The target is a protein from Halobacteria annotated as pyrrolo-quinoline quinone, and the sequence here may be just one domain of it.

Target sequence: MLTISGETHTLRHSIGDVLETEEIILVKLNPESGEYDSRNVLGFDPTGTKVWESEVPEKDTRHTFSGIALRDGEIIGRSWNNHWYAIDPETGALDDRGFAGK

The site consists mostly of strands, including target M1 to T3 and I15 to E20, with loop residues such as I4, E22 and P46 alongside. It mixes hydrophobic and acidic side chains. The binder is a 123-residue nanobody with three variable loops, CDR1 to CDR3, numbered sequentially rather than by an antibody scheme.

Starting design: QLQLQESGPGLVKPSETLSLTCTVSGGSVRTRGYSSGWIRQPPGKGLEWIGHILYLGTTVYNPSLENRVTISVDTSKNQFSLKLSSVTAADTAVYYCARVKGFNVDNLLFDVRGQGTLVTVSS

Predicted structure:
């Protein structure tokens, strides 16, 4: 259950991570065991309106974010495809930051 | 140095509302990048997260508590609170307030945690 500014959201998966930036609330969803969700980071504005879901990498069939964090002023997500991505908090666009190796 | 202290009644009757307050000292209850939250440990069981409130007022509640949870912040008193409605004996636990960086359900510990307060639900 996610509530933003008094507005309650029913989400398709359980909540794993929640981060706030200046004007956006990011919610990383945890798909059920054995499931993938290639758009599992959601962006909400402070009024509770969902404004984006994270971009799908074009070539990646195993893409689901396993975690998100703030690092050096950026939002960084780790994917099950073993890449790190910067996530644009305004749009949900991804910038592939390379192989995570671990 | 930031410290958290729980306060509130130790005994609550069934069907009533459990109400606890966490007083923050040595820092601000509202700090960007951090969330304020509540966890509990029923007797003989592991820790269970209850919910968190983030800097902008976003709340995330454990769905197992059936929307009985309200978490709020009072910046003028540097406090945040828990209300858990319609309590039963299953809500008997040690309750902790906590502060974490962000919120991650898989990593529930904890930049700072209070010492805990026992709340018993009993007739």
């Amino acid at each position: 259950m996610l509530t933003i500014s008094g507005e309650t959201h029913t989400l398709r998966h359980s909540i794993g991570d929640v981060l706030e930036t200046e004007e956006i609330i990011l919610v990383k969803l945890n798909p059920e065991s054995g499931e993938y969700d290639s758009r599992n980071v959601l962006g909400f504005d402070p009024t509770g309106t969902k404004v984006w879901e994270s971009e799908v990498p074009e070539k990646d069939t195993r893409h689901t974010f396993s975690g998100i964090a703030l690092r050096d002023g950026e939002i960084i997500g780790r994917s099950w495809n073993n890449h790190w991505y910067a996530i644009d908090p305004e749009t949900g666009a991804l910038d592939d930051r390379g192989f995570a190796g671990k | 140095q930031l410290q958290l202290q729980e306060s509130g009644p130790g005994l609550v009757k069934p069907s009533e509302t459990l109400s606890l307050t966490c007083t923050v000292s040595g820092g601000s209850v509202r700090t960007r990048g951090y969330s304020s939250g509540w966890i509990r440990q029923p007797p003989g069981k592991g820790l269970e997260w209850i919910g968190h409130i983030l800097y902008l007022g976003t709340t995330v509640y454990n769905p197992s508590l059936e929307n009985r949870v309200t978490i709020s912040v009072d910046t003028s008193k540097n406090q945040f609170s828990l209300k858990l409605s319609s309590v039963t004996a299953a809500d008997t636990a040690v309750y902790y307030c906590a502060r974490v960086k962000g919120f991650n359900v898989d990593n529930l510990l904890f930049d700072v945690r209070g010492q805990g307060t026992l709340v018993t639900v009993s007739s």

All structures and outcomes here are computed predictions, and none has been checked by experiment. Each mutant is made from, and compared with, the working design, meaning the best one so far.

## Mutant 1: T58I

T58I, in CDR2, is predicted to bind worse than the starting design. Isoleucine keeps threonine's branched shape but gives up its hydroxyl. Neither version has a reliable placement on the target, so contacts cannot explain the result.

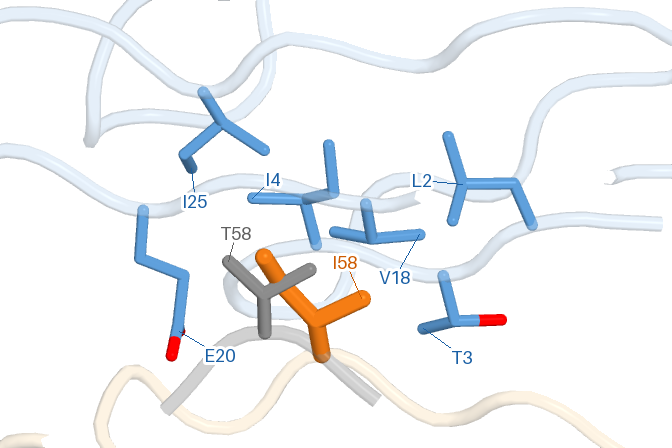
The T58I swap, with the old side chain in gray, the new one in orange, and target L2, T3, I4, V18, E20 and I25 in blue. Dashes in these pictures mark polar contacts in a single prediction; a bond that most other predictions lack is treated as absent in the text.

## Mutant 2: L109D

In CDR3, L109D leaves predicted binding about the same. A hydrophobic side chain becomes an acid, but the binder's position remains uncertain, and the swap is not kept.

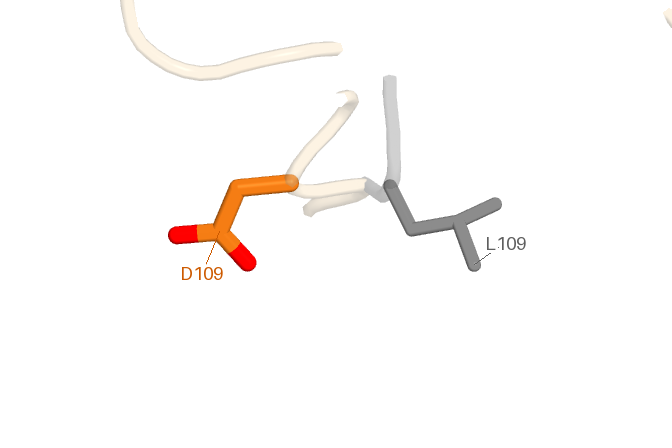
The L109D swap, with no target residue near enough to draw.

## Mutant 3: R32N

R32N is expected to make little difference. It removes a positive charge from CDR1, with no dependable complex to interpret before or after. Arginine stays.

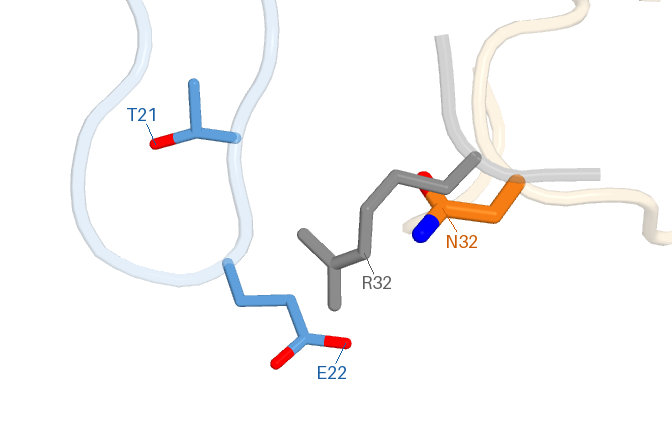
The R32N swap beside target T21 and E22.

## Mutant 4: L56N

The CDR2 swap L56N is expected to hurt. A polar amide replaces a hydrophobic group of similar size, but the binder still has no settled position from which to infer a cause. Leucine stays.

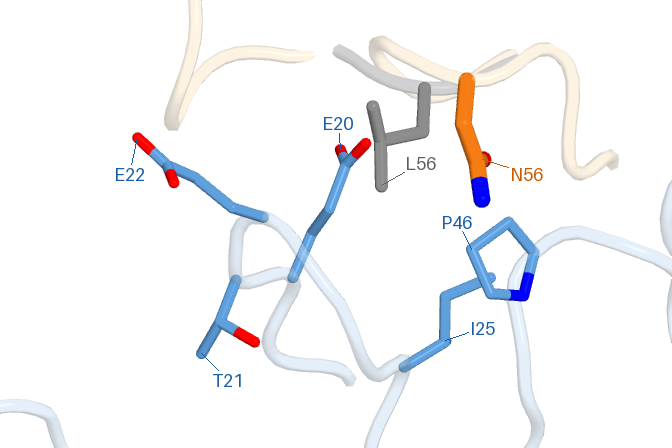
The L56N swap with target E20, T21, E22, I25 and P46.

## Mutant 5: L54K and L56Y

With L54K and L56Y together, the nanobody is predicted to bind worse. CDR2 trades two leucines for a positive charge and an aromatic ring. The placement remains unreliable and neither swap can be blamed alone, so the starting sequence is still the working design.

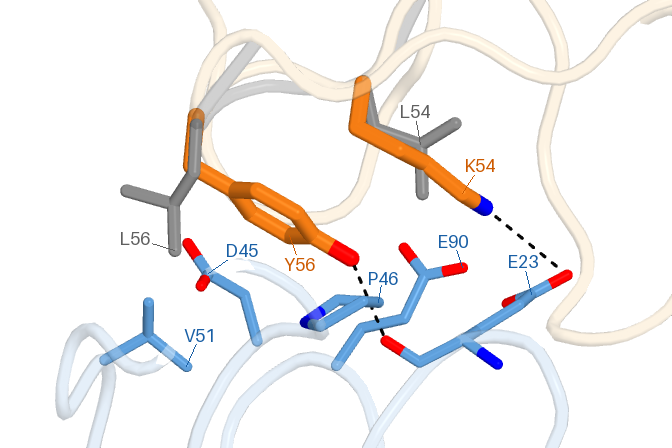
L54K and L56Y, with the old binder laid onto the new pose, near target E23, D45, P46, V51 and E90.

## Mutant 6: L54F

L54F is predicted to bind far better. The binder now takes a well-defined position, with F54 of CDR2 resting against target V18 and E20. A broad, rigid ring plausibly covers the valine and the nonpolar stem of the glutamate more fully than leucine can. Even a charged residue offers some hydrocarbon surface. F54 enters the working design.

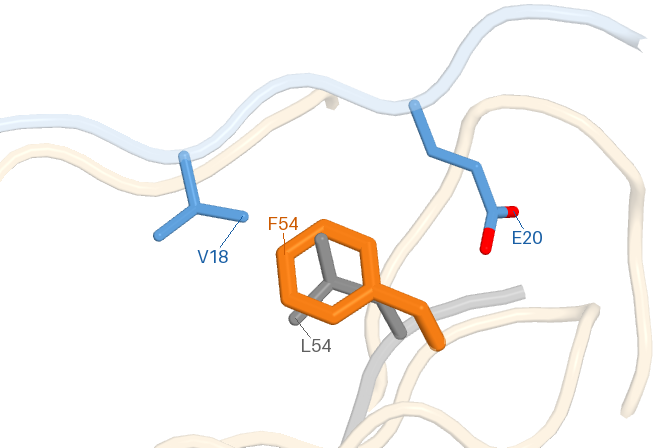
The L54F swap with target V18 and E20.

## Mutant 7: G102P

G102P, in CDR3, is expected to hurt. Glycine grazes target V18 and L19, whereas proline grazes D17 and V18. Binder T58 gains hydrogen bonds to target E20 and binder V105 meets I15, but binder R32, L56 and T58 lose their packing against E22, P46 and I4, respectively. Proline restricts the backbone, which may shift the fit well beyond its own loop. Glycine stays.

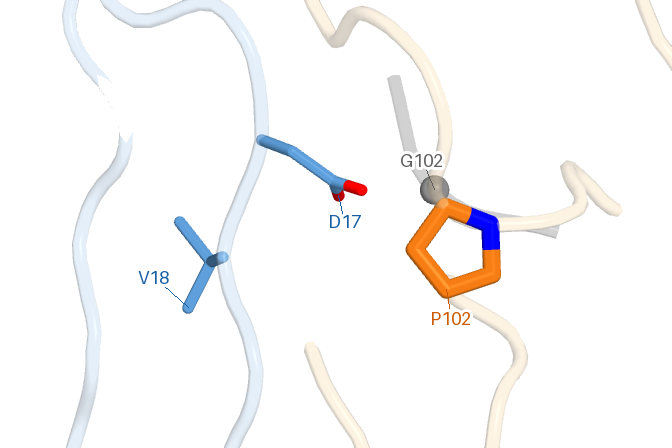
G102P, with the old binder laid onto the new pose, near target D17 and V18.

## Mutant 8: F54K

The F54K mutant is predicted to bind far worse. The ring that lay against target V18 and E20 is gone, and the binder no longer has a trustworthy placement. Lysine might look like a partner for the glutamate, but this position seems to need nonpolar coverage more than an opposite charge. F54 is retained.

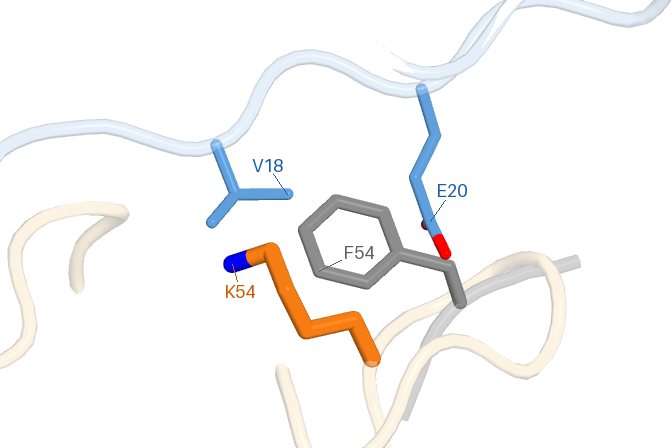
The F54K swap with target V18 and E20.

## Mutant 9: K101E

Reversing a CDR3 charge with K101E is expected to help. Lysine has no consistent target contact, and glutamate only brushes target L70. So light a touch does not explain the gain, though an effect on the loop's shape is possible. E101 joins the working design.

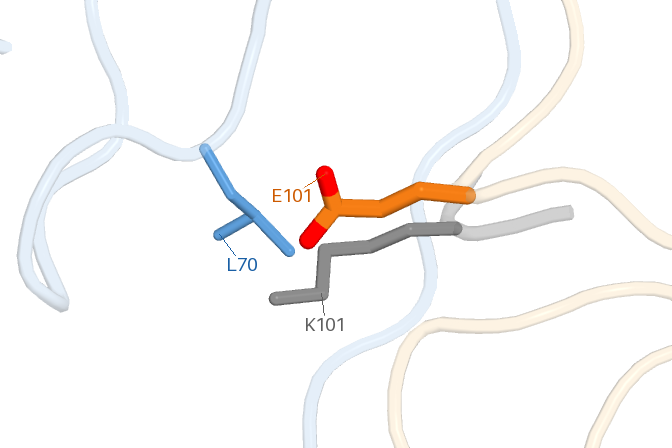
The K101E swap near target L70.

## Mutant 10: T58G

T58G is expected to hurt badly. The threonine hydrogen-bonds to target E20, while glycine only skims S5 and I25. The backbone bond between binder Y61 and target M1 also disappears. Removing the side chain probably both costs a polar anchor and loosens this stretch of CDR2, and the swap is dropped.

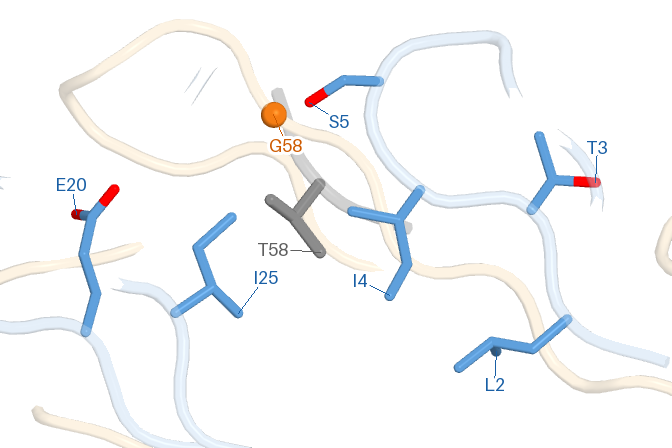
The T58G swap with target L2, T3, I4, S5, E20 and I25.

## Mutant 11: Y61I

With Y61I in CDR2, the design is predicted to bind better. Both residues lie against target M1 and share a backbone hydrogen bond with it, so the contacts do not reveal the reason. Isoleucine favors an extended backbone and may support that pairing. I61 is carried forward with F54 and E101.

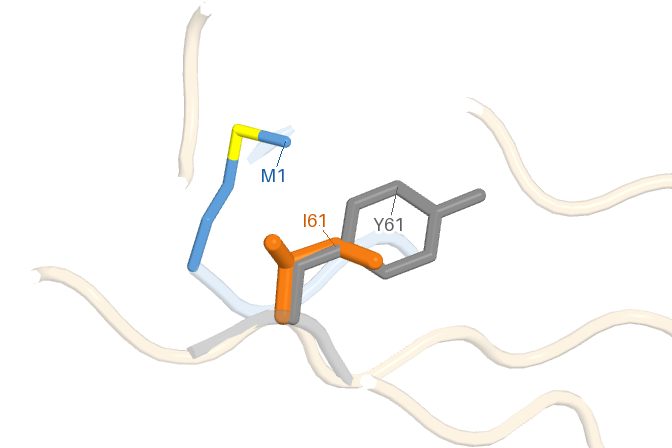
The Y61I swap beside target M1.

## Mutant 12: L56H

L56H is predicted to bind worse. Histidine preserves leucine's packing and backbone hydrogen bond with target E20, and adds contact with P46 and a bond to the backbone of E22. Binder T58 and E101 also settle against target I4 and L70, respectively, but T58 loses its hydrogen bond to E20. That loss may outweigh the additions: extra contacts need not mean a better interface. Leucine stays.

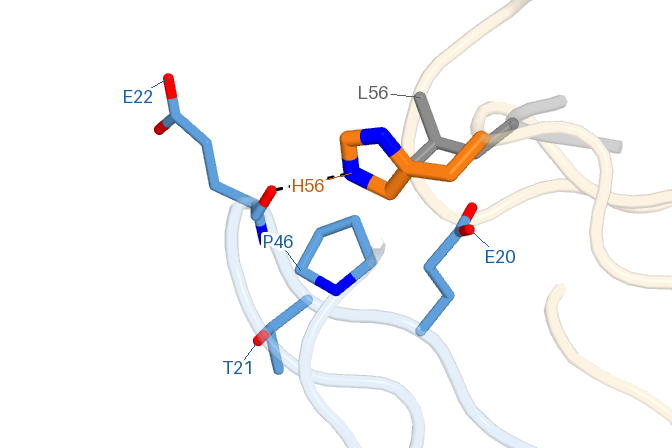
The L56H swap with target E20, T21, E22 and P46.

## Mutant 13: F54Y and Y55R

Together, the CDR2 swaps F54Y and Y55R are expected to hurt. Y54 still covers target V18 and E20, and R55 keeps the backbone bond to E20 while adding a salt bridge to E22. Binder L56 also reaches E22, and the backbones of binder G57 and T58 bond to E20.

However, binder R32, V60 and N104 lose their packing against target E22, V18 and D17, respectively. The polar gains may come at the cost of a close fit elsewhere. The two swaps cannot be judged separately, and neither is kept.

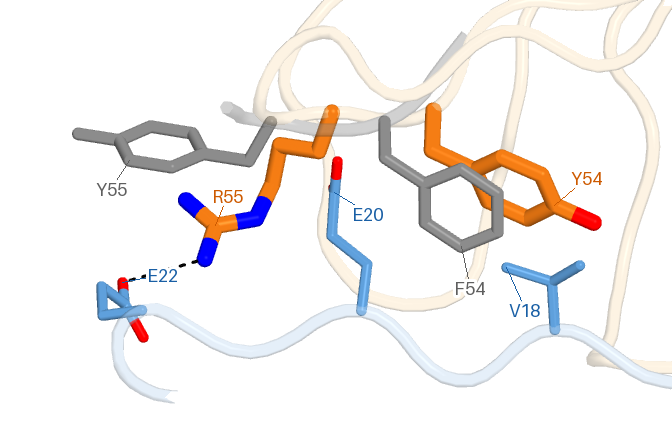
F54Y and Y55R with target V18, E20 and E22.

## Mutant 14: L109D

On the current working design, L109D is expected neither to help nor to hurt. Neither side chain holds a contact with the target, which fits a position outside the interface. Binder T58 gains a backbone bond to target E20 without evident benefit, and L109 remains.

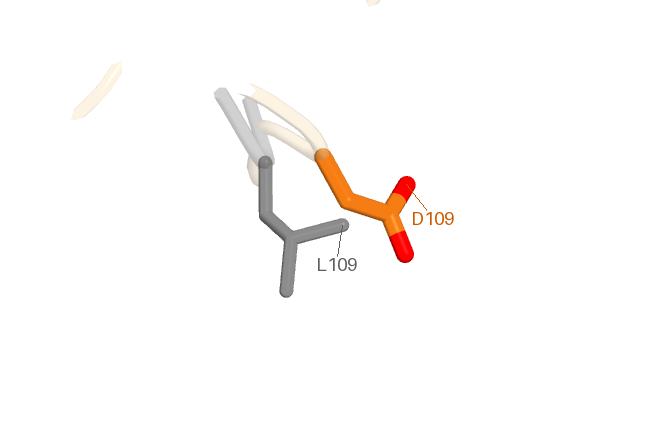
The L109D swap, with no target residue close enough to show.

## Mutant 15: F54L

Restoring leucine with F54L is predicted to make binding worse. Leucine still touches target V18 and E20, while in CDR3 F103 gains contact with target V18 and V105 loses contact with I15. The ring is therefore not essential for a defined complex in this background, but it probably fills the space better. F54 stays.

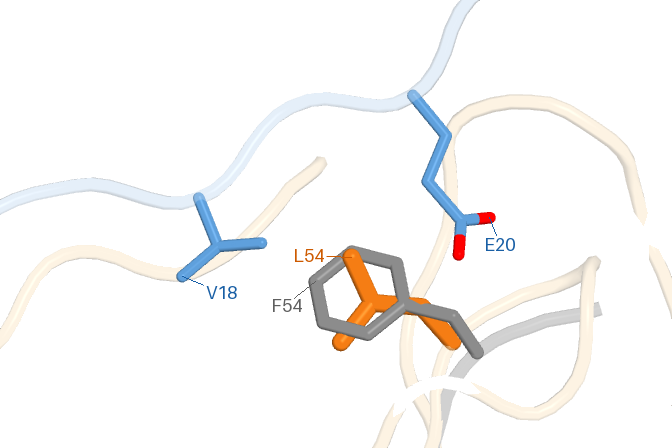
The F54L swap with target V18 and E20.

## Mutant 16: T59N

T59N, in CDR2, is expected to hurt. The backbone hydrogen bond with target T3 survives and binder L56 gains contact with target E22, so the contacts show no clear cause. Asparagine favors strands less than threonine does, which could matter where backbones pair. The swap is dropped.

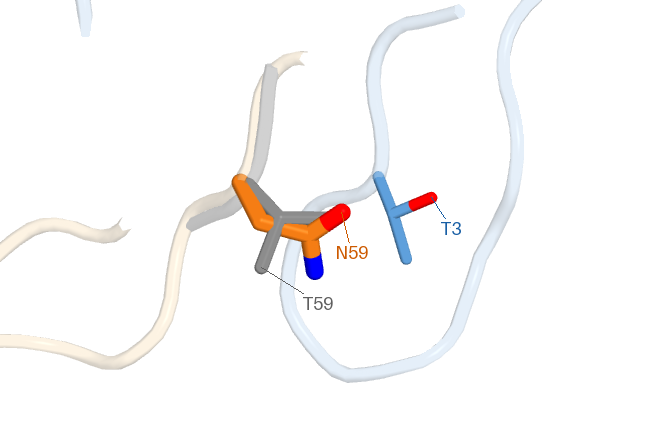
The T59N swap beside target T3.

## Mutant 17: T58N and I61W

The mutant carrying T58N and I61W is predicted to bind far worse. N58 still hydrogen-bonds to target E20 and now touches I4, while W61 keeps the interactions with target M1 and reaches T8. Nearby, binder V60 loses its packing against target I15, as does framework E66 against M1. The larger side chains may push their neighbors out of place, though neither can be singled out. Both swaps are discarded.

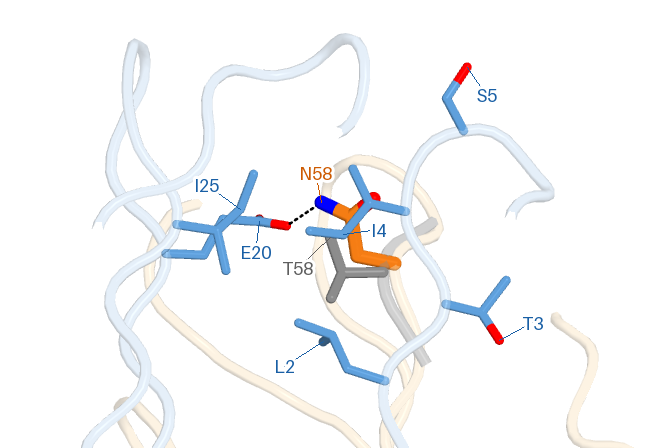
The T58N swap with target L2, T3, I4, S5, E20 and I25.

## Mutant 18: S28P and F110I

S28P in CDR1 and F110I in CDR3 are together expected to help. Neither position has a lasting target contact before or after. Elsewhere, binder F103 comes to rest on target I15 and V18, while binder V105 leaves I15. This suggests an indirect effect on loop shape, which cannot be credited to either swap alone. Both are kept.

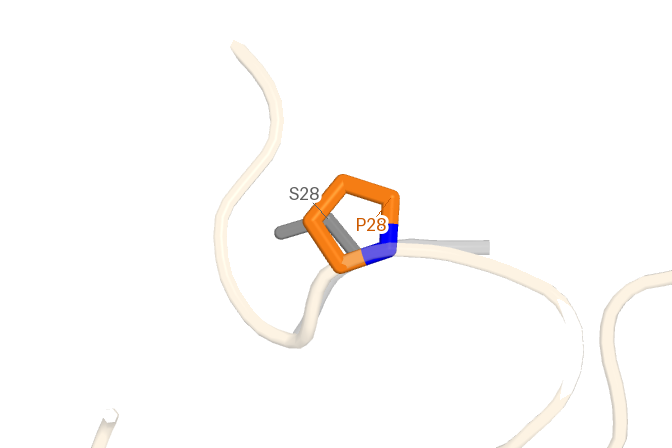
The S28P swap, with no target residue within drawing range.

## What this target wants from a binder

The best design carries S28P, L54F, Y61I, K101E and F110I. It is predicted to bind far better than the start, with a confidently modelled interface.

Final design: QLQLQESGPGLVKPSETLSLTCTVSGGPVRTRGYSSGWIRQPPGKGLEWIGHIFYLGTTVINPSLENRVTISVDTSKNQFSLKLSSVTAADTAVYYCARVEGFNVDNLLIDVRGQGTLVTVSS

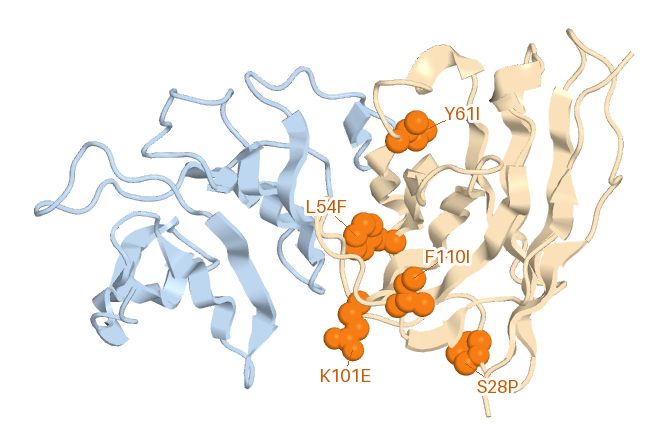
The whole final complex, with the target in pale blue, the binder in pale orange, and side chains that differ from the start as orange spheres.

The predictions favor an interface built on CDR2 around target V18 and E20. Binder position 54 does best with phenylalanine covering both. Target E20 also takes hydrogen bonds from the backbones of binder Y55 and L56 and from the side chain of T58. Of the residues tried, leucine is preferred at 56 and the small, polar threonine at 58.

Further along, binder T59 and I61 pair backbone to backbone with target T3 and M1, and compact branched side chains appear to suit both positions. Between them, V60 lies on target I15 and V18. In CDR3, F103 covers the same hydrophobic pair, the backbones of F103 and V105 bond to target V18 and G16, and N104 bonds to D17. Binder R32 adds a salt bridge to target E22, and binder E66 holds M1. With little or no direct contact, E101 and the P28 and I110 pair are also favored.

The predictions argue most strongly against lysine at binder position 54, glycine at 58, and the combination of N58 with W61. They also disfavor proline at 102, asparagine at 59, and new polar contacts with target E22 that come at the expense of the existing fit.